A phenylalanine, set in a helix among aliphatic side chains and near an arginine, marks the site on the target, the protein with UniProt accession Q9ZU90. The binder was a helical minibinder of 100 residues. All structures and effects on binding were computed, not measured.

Target sequence: MKTELEEEEEEEWRSVHEVLLIVLPYLHSLFELLSMIRVSRSLRDAIRDETALWTKLVIEPPLSSRLTDDILSEFSSKSAGKLKTLILRQCLMVTNKGLRRVVDANPLITKIIVPGCSGLTPEGIMECVESLSKNNHKLETLHINGVNGFTKQHLSALYTYLSSEGTIDLEVCPKCDEVRMIPSCSRESCNQKQRKCRGCWLCIPRCAECAVCLVGSDTESQEAACGNDDVLCLECWLVLPKCRFCNKPYCTNHSSRRHEIAITDAASRPSFECEACYYRAGTNPYEVDYQI

Starting binder: TDQERINDYMQEANELQDEGNYELAVLMFFLAIFISREHNDKTMVAQIYNRLATLFSQMGNHELAIWWYMFALDVATELGDQETIQDVRDELERIKSQHE

This is the structural model for those sequences.
Amino acid sequence: MKTELEEEEEEEWRSVHEVLLIVLPYLHSLFELLSMIRVSRSLRDAIRDETALWTKLVIEPPLSSRLTDDILSEFSSKSAGKLKTLILRQCLMVTNKGLRRVVDANPLITKIIVPGCSGLTPEGIMECVESLSKNNHKLETLHINGVNGFTKQHLSALYTYLSSEGTIDLEVCPKCDEVRMIPSCSRESCNQKQRKCRGCWLCIPRCAECAVCLVGSDTESQEAACGNDDVLCLECWLVLPKCRFCNKPYCTNHSSRRHEIAITDAASRPSFECEACYYRAGTNPYEVDYQI
Amino acid sequence: TDQERINDYMQEANELQDEGNYELAVLMFFLAIFISREHNDKTMVAQIYNRLATLFSQMGNHELAIWWYMFALDVATELGDQETIQDVRDELERIKSQHE
């Protein structure tokens, strides 16, 4: 009689198709799917035959930079009109026309998430949402932060097309009266229903990393290396990697600006040089201090 | 535990990759990624991205290998992981020199 371990070792993994069906619900982007298509003909054929896979289309970096309206139409056509969730992150080459084609071909879409798609306009978004509202269909989610030019009239009209529990990631900022994204604040003292810190990123100073508000006499802000007067809460400042020379961290979104420093001491923690310190060293070599 | 599941998927994926069974190796790597992302284990995510890059390089798909290395580099830079950053940059330079 085989042991449980021996049974697992002799148990052939399920067919590629069976494992693929387990994996598919968890895929986050089209790039992951396209990568699997390039592995083998068997995997490509299994993916092609599984139309339920294509109810969610996610395109994000790195593919976002190459996505044109025509390519978007090609990929969305694989859903055979059954697409329900469309997520386009930073797809700068997608226009109102390209989005409209996808929406017209996929009347079942309930989620449109297009952050950073600056080729879109409020009018283009309105046209798409109006098109989807036909036949008593209700949009559930509309994330449009990064599309410039939304007015209160646009926002009001958009809500008439959403389901009763539908959400839009923009609202009227209570501080400046502009249509903006209002970040959530995770501070215990700011509970979601308390309105002391409700305001857009321009009106309420916030941690560049976690978005908690930095207003009030009992909050402290720490300077970030990110520039543009970005600041951090103490908790994020304490955990983020710091510039070896000025002791300022980058937030996660700006972490690519780090200049790595060769580690010559095994006891040294990983460190970097921020852009400001890097260029200051280049302009004044006699004052550079690489050690603390 | 989830950490044990990640380790099991990674071990199986590495063995499958060594055997040339890239179909199942990729799927095992993705199962490990999903758990790692759920736990915000960015160190493991970077390792898996690096393994996917080597897998596509072994298959001769250098375009995908470069993209997966760039994903690994992004995460390693976020973490400040100098050793991984240098390893990935060395691999990217190697691939680019082979295509020049």
């Amino acid at each position: 009689m085989k042991t449980e371990l021996e049974e697992e070792e002799e148990e052939e993994w399920r067919s590629v198709h069976e494992v693929l069906l387990i994996v598919l619900p968890y895929l986050h982007s089209l790039f992951e799917l396209l990568s699997m298509i390039r592995v083998s003909r068997s995997l490509r054929d299994a993916i092609r035959d599984e139309t339920a896979l294509w109810t969610k289309l996610v395109i994000e970096p790195p593919l976002s930079s190459r996505l044109t309206d025509d390519i978007l139409s090609e990929f969305s056509s694989k859903s055979a009109g059954k697409l329900k969730t469309l997520i386009l992150r930073q797809c700068l080459m997608v226009t109102n026309k390209g989005l409209r084609r996808v929406v017209d071909a996929n009347p079942l879409i309930t989620k449109i998430i297009v952050p950073g798609c600056s080729g879109l306009t409020p009018e283009g978004i309105m046209e798409c949402v109006e098109s989807l509202s036909k036949n008593n269909h209700k949009l559930e989610t509309l994330h449009i932060n990064g599309v410039n030019g939304f007015t209160k009239q646009h926002l009001s009209a958009l809500y008439t097309y959403l389901s009763s529990e539908g959400t839009i990631d923009l609202e009227v900022c209570p501080k400046c009266d502009e249509v903006r994204m209002i970040p959530s604040c995770s501070r215990e003292s700011c509970n979601q229903k308390q309105r002391k810190c409700r305001g857009c990123w321009l009106c309420i100073p916030r941690c560049a990393e976690c978005a908690v508000c930095l207003v009030g006499s009992d909050t402290e802000s720490q300077e970030a290396a990110c520039g543009n007067d970005d600041v951090l809460c103490l908790e994020c400042w304490l955990v983020l990697p710091k510039c070896r020379f000025c002791n300022k961290p980058y937030c996660t979104n700006h972490s690519s600006r780090r200049h790595e420093i060769a580690i010559t001491d095994a006891a040294s923690r990983p460190s970097f040089e921020c852009e400001a310190c890097y260029y200051r060293a280049g302009t004044n070599p006699y004052e550079v201090d690489y050690q603390i | 535990t989830d950490q044990e599941r990640i380790n099991d998927y990674m071990q199986e994926a590495n063995e499958l990759q060594d055997e040339g069974n890239y179909e199942l190796a990729v799927l095992m790597f993705f199962l490990a990624i999903f758990i790692s992302r759920e736990h915000n284990d960015k160190t493991m995510v970077a390792q898996i991205y690096n393994r996917l890059a080597t897998l596509f390089s072994q298959m001769g798909n250098h375009e995908l290998a470069i993209w997966w290395y760039m994903f690994a580099l992004d995460v390693a830079t976020e973490l400040g992981d100098q050793e991984t950053i240098q390893d990935v940059r060395d691999e990217l330079e190697r691939i680019k020199s082979q295509h020049e």

Initially, binder helix 2 lay along target Val16, Val19 and Val23, helix 3 covered target Val39, and helix 4 met that phenylalanine, Phe31. Each candidate was made from the best design so far, called the parent. Substitutions always refer to the binder.

The first candidate combined p.Ile33Met in helix 2 with p.Met70Arg in helix 4, replacing residues without steady target contacts. It showed essentially unchanged predicted binding and was set aside. Met33 only grazed target Glu32 and Arg70 found no partner, so probably neither added much.

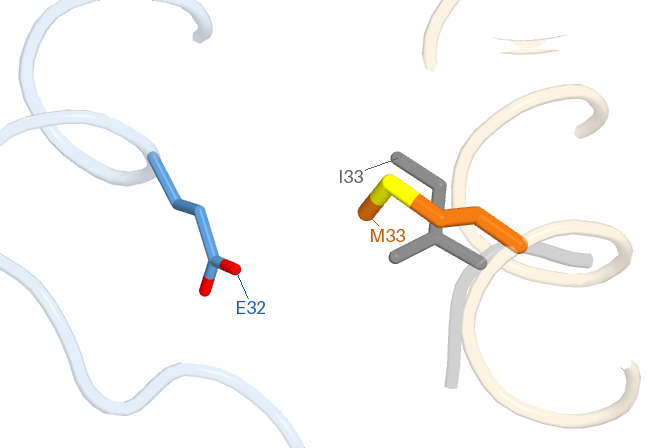
The p.Ile33Met substitution, with the old side chain gray, the new one orange and target Glu32 blue. Dashes in these pictures mark polar contacts in a single prediction; the description keeps to bonds found in a majority of the models.

Next, p.Met70Arg was paired with p.Gln86Phe in helix 5, where the glutamine also lacked a steady contact. This binder was predicted to bind slightly more readily and became the parent. Neither new residue engaged the target, leaving the gain unexplained.

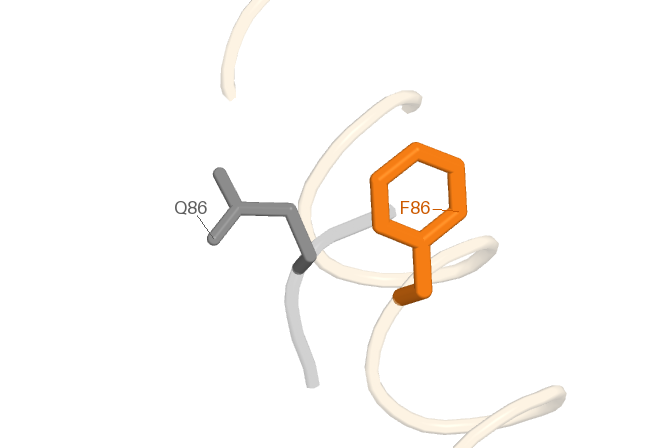
The binder around p.Gln86Phe.

The substitutions p.Glu38Arg in helix 2 and p.Phe86Gln replaced two residues with no lasting target partner. According to the prediction, they made the binder no better or worse at holding the target, and the parent stayed. Gln86 brushed target Ile263, probably too lightly to matter, and the new arginine made no steady contact.

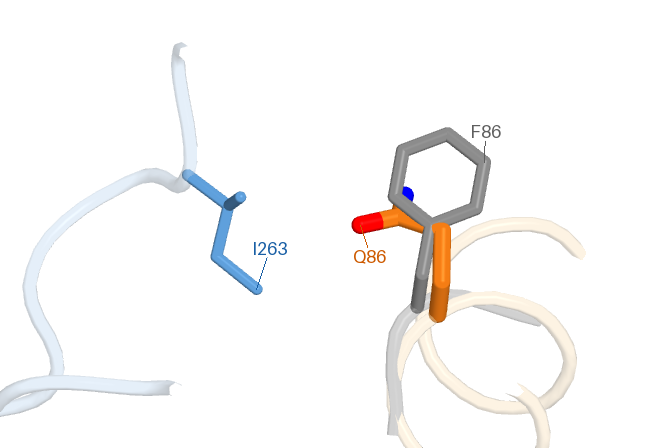
The p.Phe86Gln substitution near target Ile263, with the old binder overlaid on the new pose.

Another candidate joined p.Phe86Gln to p.Phe56Met in helix 3, where the ring rested against target Ser35 and Val39. The pair seemed to hurt modelled binding severely and was dropped. The binder could no longer be placed reliably, so its contacts were unknown. A flexible methionine may have failed to replace the broad, rigid ring.

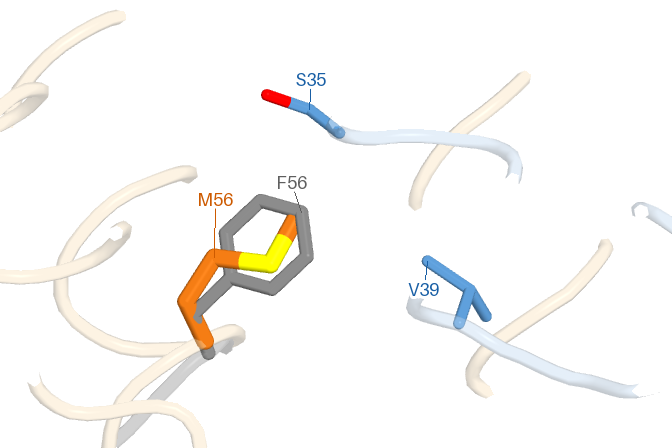
The p.Phe56Met substitution beside target Ser35 and Val39, with the old binder overlaid on the new pose.

Then p.Phe86Gln was tried alone, removing a ring that had no steady target contact. So edited, the binder was expected to bind less strongly, and the parent was retained. Gln86 had no partner either, so direct contacts did not explain the advantage of Phe86. This milder loss did suggest that Met56 caused much of the preceding one.

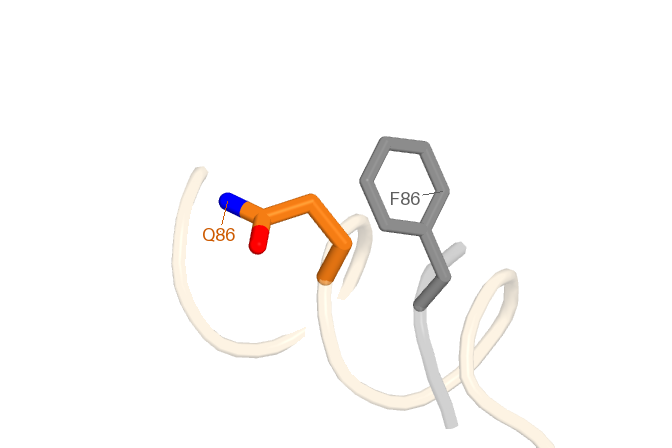
The binder around p.Phe86Gln.

The same reversion, p.Phe86Gln, was combined with p.Met59Leu in helix 3, where methionine touched target Val39. The computed consequence was a slight gain, and this candidate became the parent. Leu59 still met Val39, while Gln86 skimmed target Ile263. Only Leu59 distinguished this candidate from the previous one, so it earned the credit. Its branched, less flexible side chain may fit the valine better.

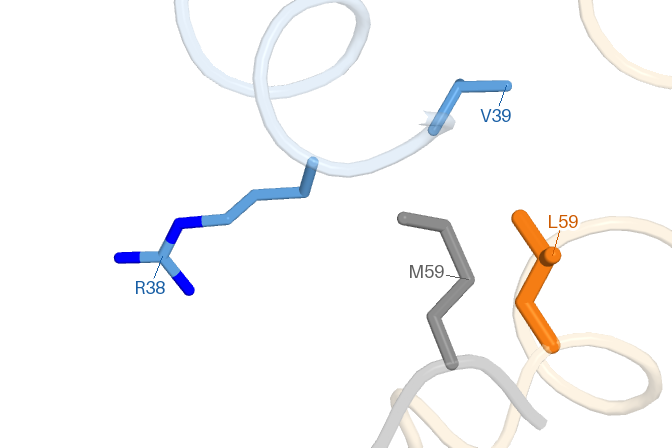
The p.Met59Leu substitution beside target Arg38 and Val39.

The loop substitution p.Asn61Glu came with p.Glu83Lys in helix 5. Asn61 had just reached target Arg38, and Glu83 had no steady partner. The variant showed about the same predicted binding and was not kept. Glu61 formed a salt bridge with target Arg38, but binder Val26 lost contact with target Val39, possibly offsetting it.

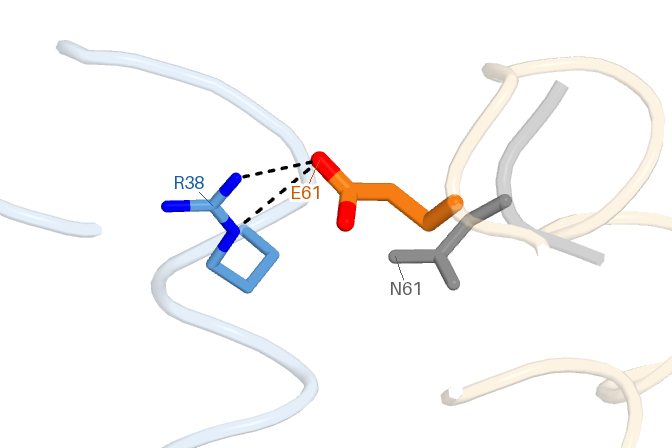
The p.Asn61Glu substitution beside target Arg38.

Next, p.Leu59Met restored methionine against target Val39, while p.Asp74Tyr replaced an unengaged residue in helix 4. The binder was now predicted to bind less readily and was discarded. Met59 kept the valine contact, and Tyr74 reached target Pro61 and Pro62, but the binder shifted, bringing its Arg70 near target Arg66. Charge repulsion, loss of the leucine or both could have been responsible.

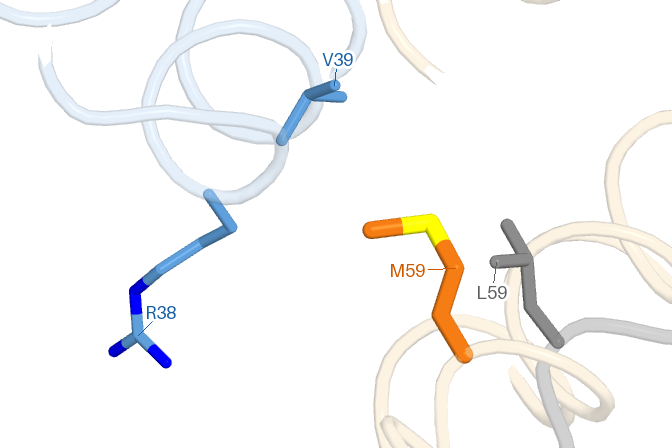
The p.Leu59Met substitution beside target Arg38 and Val39.

Another candidate paired p.Leu59Met with p.Gln82Ile in helix 5, where glutamine grazed target Pro270. According to the prediction, it held the target less well, so the parent stood. Ile82 nestled against target Ile263, Ser268, Arg269 and Pro270, and Met59 stayed on Val39. However, binder Leu27 and Phe71 lost target Val23 and Phe31 respectively. New peripheral packing apparently could not make up for the changes at the centre.

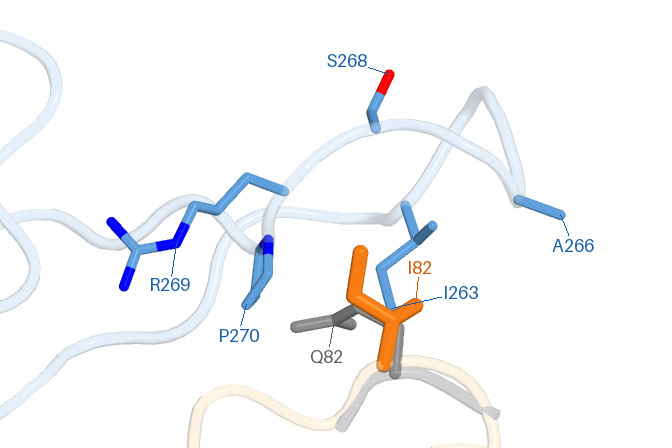
The p.Gln82Ile substitution among target Ile263, Ala266, Ser268, Arg269 and Pro270, with the old binder overlaid on the new pose.

The single substitution p.Leu59Gln put a polar amide where leucine met target Val39. It appeared to hurt computed binding and was rejected. Gln59 hydrogen-bonded to the valine's backbone instead of packing against it, probably a poor trade because an amide must give up bonds to water to do so.

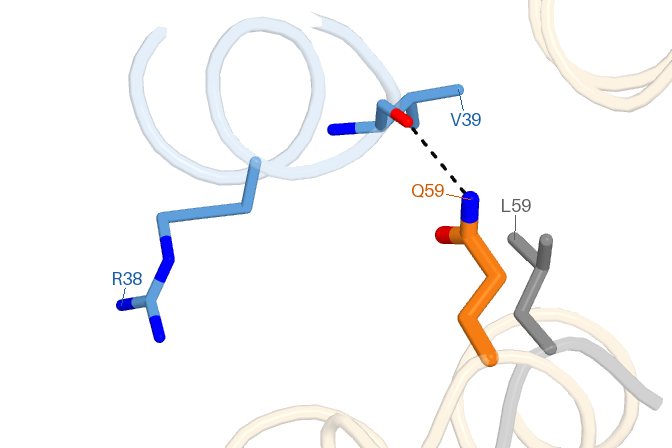
The p.Leu59Gln substitution beside target Arg38 and Val39.

Then p.Asn61Glu was tried alone, again replacing the light touch on target Arg38. With this change the binder was expected to bind slightly more strongly, and it became the parent. Glu61 lay against the arginine and formed a salt bridge, a likely source of the gain. Lys83 may have masked this small benefit earlier.

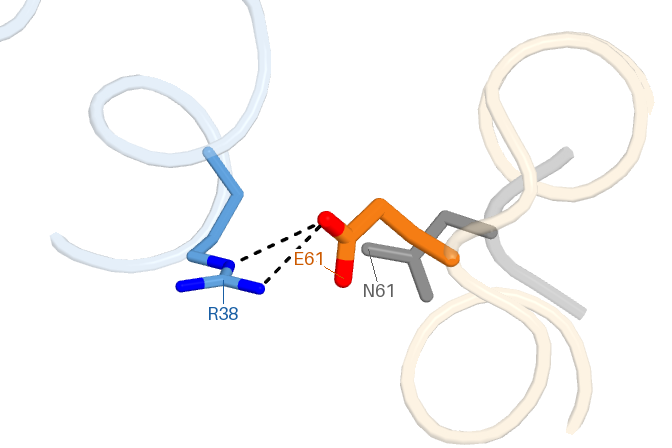
The p.Asn61Glu substitution with target Arg38.

The substitutions p.Ile33Leu, p.Arg70Glu and p.Lys96Glu altered residues in helices 2, 4 and 5 that lacked steady target contacts. The predicted consequence for complex formation was a loss, and none was kept. The new residues made no steady contacts either, although helix 2 repacked and its Leu24 lost target Val19. That rearrangement or the two charge reversals might have mattered, but the causes could not be separated.

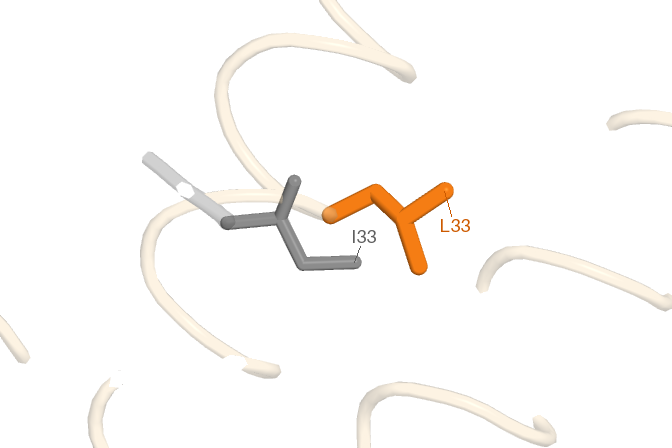
The binder around p.Ile33Leu.

In helix 4, p.Trp67Tyr changed a ring lying on target Phe31 and Pro62, accompanied by p.Lys96Glu off the interface. The variant showed little change in predicted binding, and the parent remained. Glu96 stayed unengaged and Tyr67 kept both partners, suggesting that a smaller aromatic could serve here.

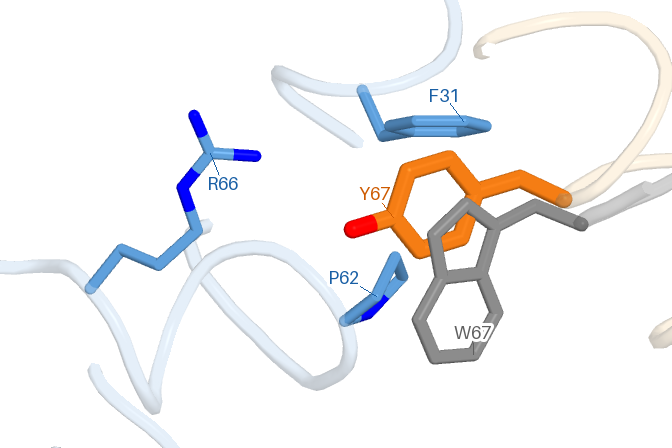
The p.Trp67Tyr substitution near target Phe31, Pro62 and Arg66.

The reversions p.Leu59Met and p.Glu61Asn, at the contacts with target Val39 and Arg38, were joined by p.Glu38Tyr at an unengaged position. This binder was modelled as binding less readily and was dropped. Met59 still touched the valine, but Tyr38 found no partner and the salt bridge vanished. Undoing two earlier gains was the likely cause.

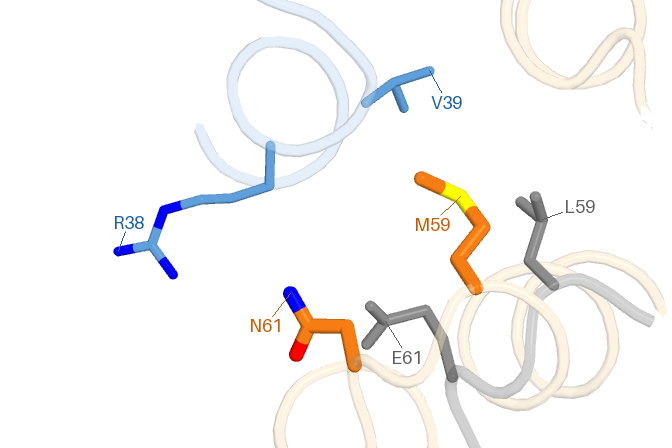
The p.Leu59Met and p.Glu61Asn substitutions beside target Arg38 and Val39.

The same p.Leu59Met and p.Glu61Asn were then combined with p.Asp81Asn, at a loop position without steady target contact. The prediction made this binder worse at holding the target, and the parent stayed. Asn81 gained no contact and Asn61 only brushed the arginine, again implicating the shared reversions.

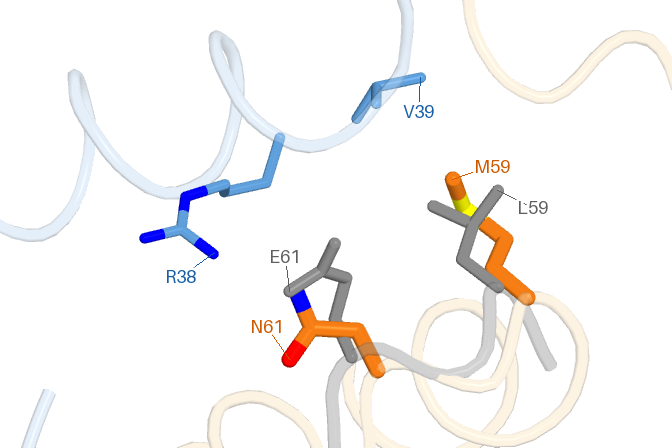
Target Arg38 and Val39 with the p.Leu59Met and p.Glu61Asn substitutions.

In helix 4, p.Leu64Phe and p.Phe71Leu exchanged the places of a ring and a branched side chain. Leu64 had touched target Phe31 and Arg38, and Phe71 had touched target Phe31 and Pro62. The exchange seemed to help predicted binding slightly and was kept. Both positions retained their partners, and Phe64 also reached target Leu34 and Ser35. Fuller packing there was a plausible reason, although neither substitution was tested alone.

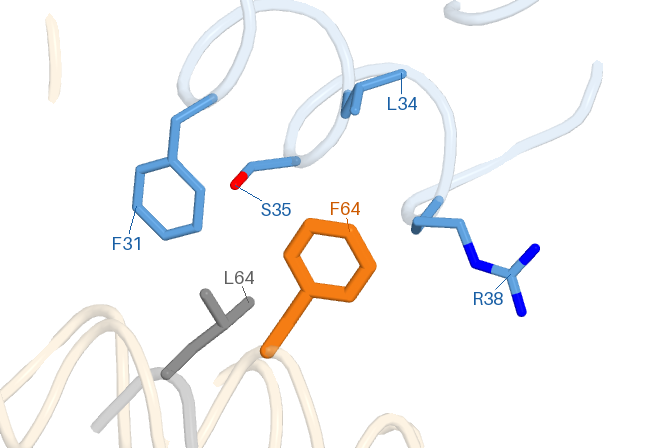
The p.Leu64Phe substitution among target Phe31, Leu34, Ser35 and Arg38.

That candidate was the best overall, carrying p.Met59Leu, p.Asn61Glu, p.Leu64Phe, p.Met70Arg and p.Phe71Leu. Although each step was slight, its predicted binding was far better than at the start, and its interface was modelled with confidence.

Final binder: TDQERINDYMQEANELQDEGNYELAVLMFFLAIFISREHNDKTMVAQIYNRLATLFSQLGEHEFAIWWYRLALDVATELGDQETIQDVRDELERIKSQHE

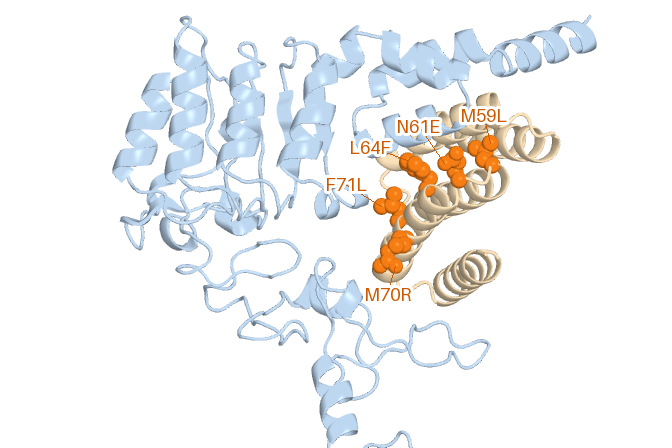
The final complex, with the target pale blue, the binder pale orange and side chains that differ from the start as orange spheres.

Overall, the predictions favored a hydrophobic binder face edged with complementary charges. In helix 2, Leu24, Leu27, Met28, Leu31 and Phe34 covered the target from Val16 to Tyr26, though none was varied. Against target Val39, the preferred binder residues were aromatic Phe56 and branched Leu59. Around target Phe31, the favored set was Phe64, Trp67 and Leu71, with tyrosine apparently tolerated at 67, while the unvaried Trp68 also hydrogen-bonded to target Ser35. An acidic residue at binder position 61 suited target Arg38, and binder Glu19 and Arg37 paired with target Arg14 and Glu32.

The predictions disfavored methionine or glutamine at binder position 59, giving up the salt bridge at 61 and, by inference, removing the ring at 56. Extra hydrophobic contacts from positions 74 or 82 did not rescue candidates that had lost Leu59.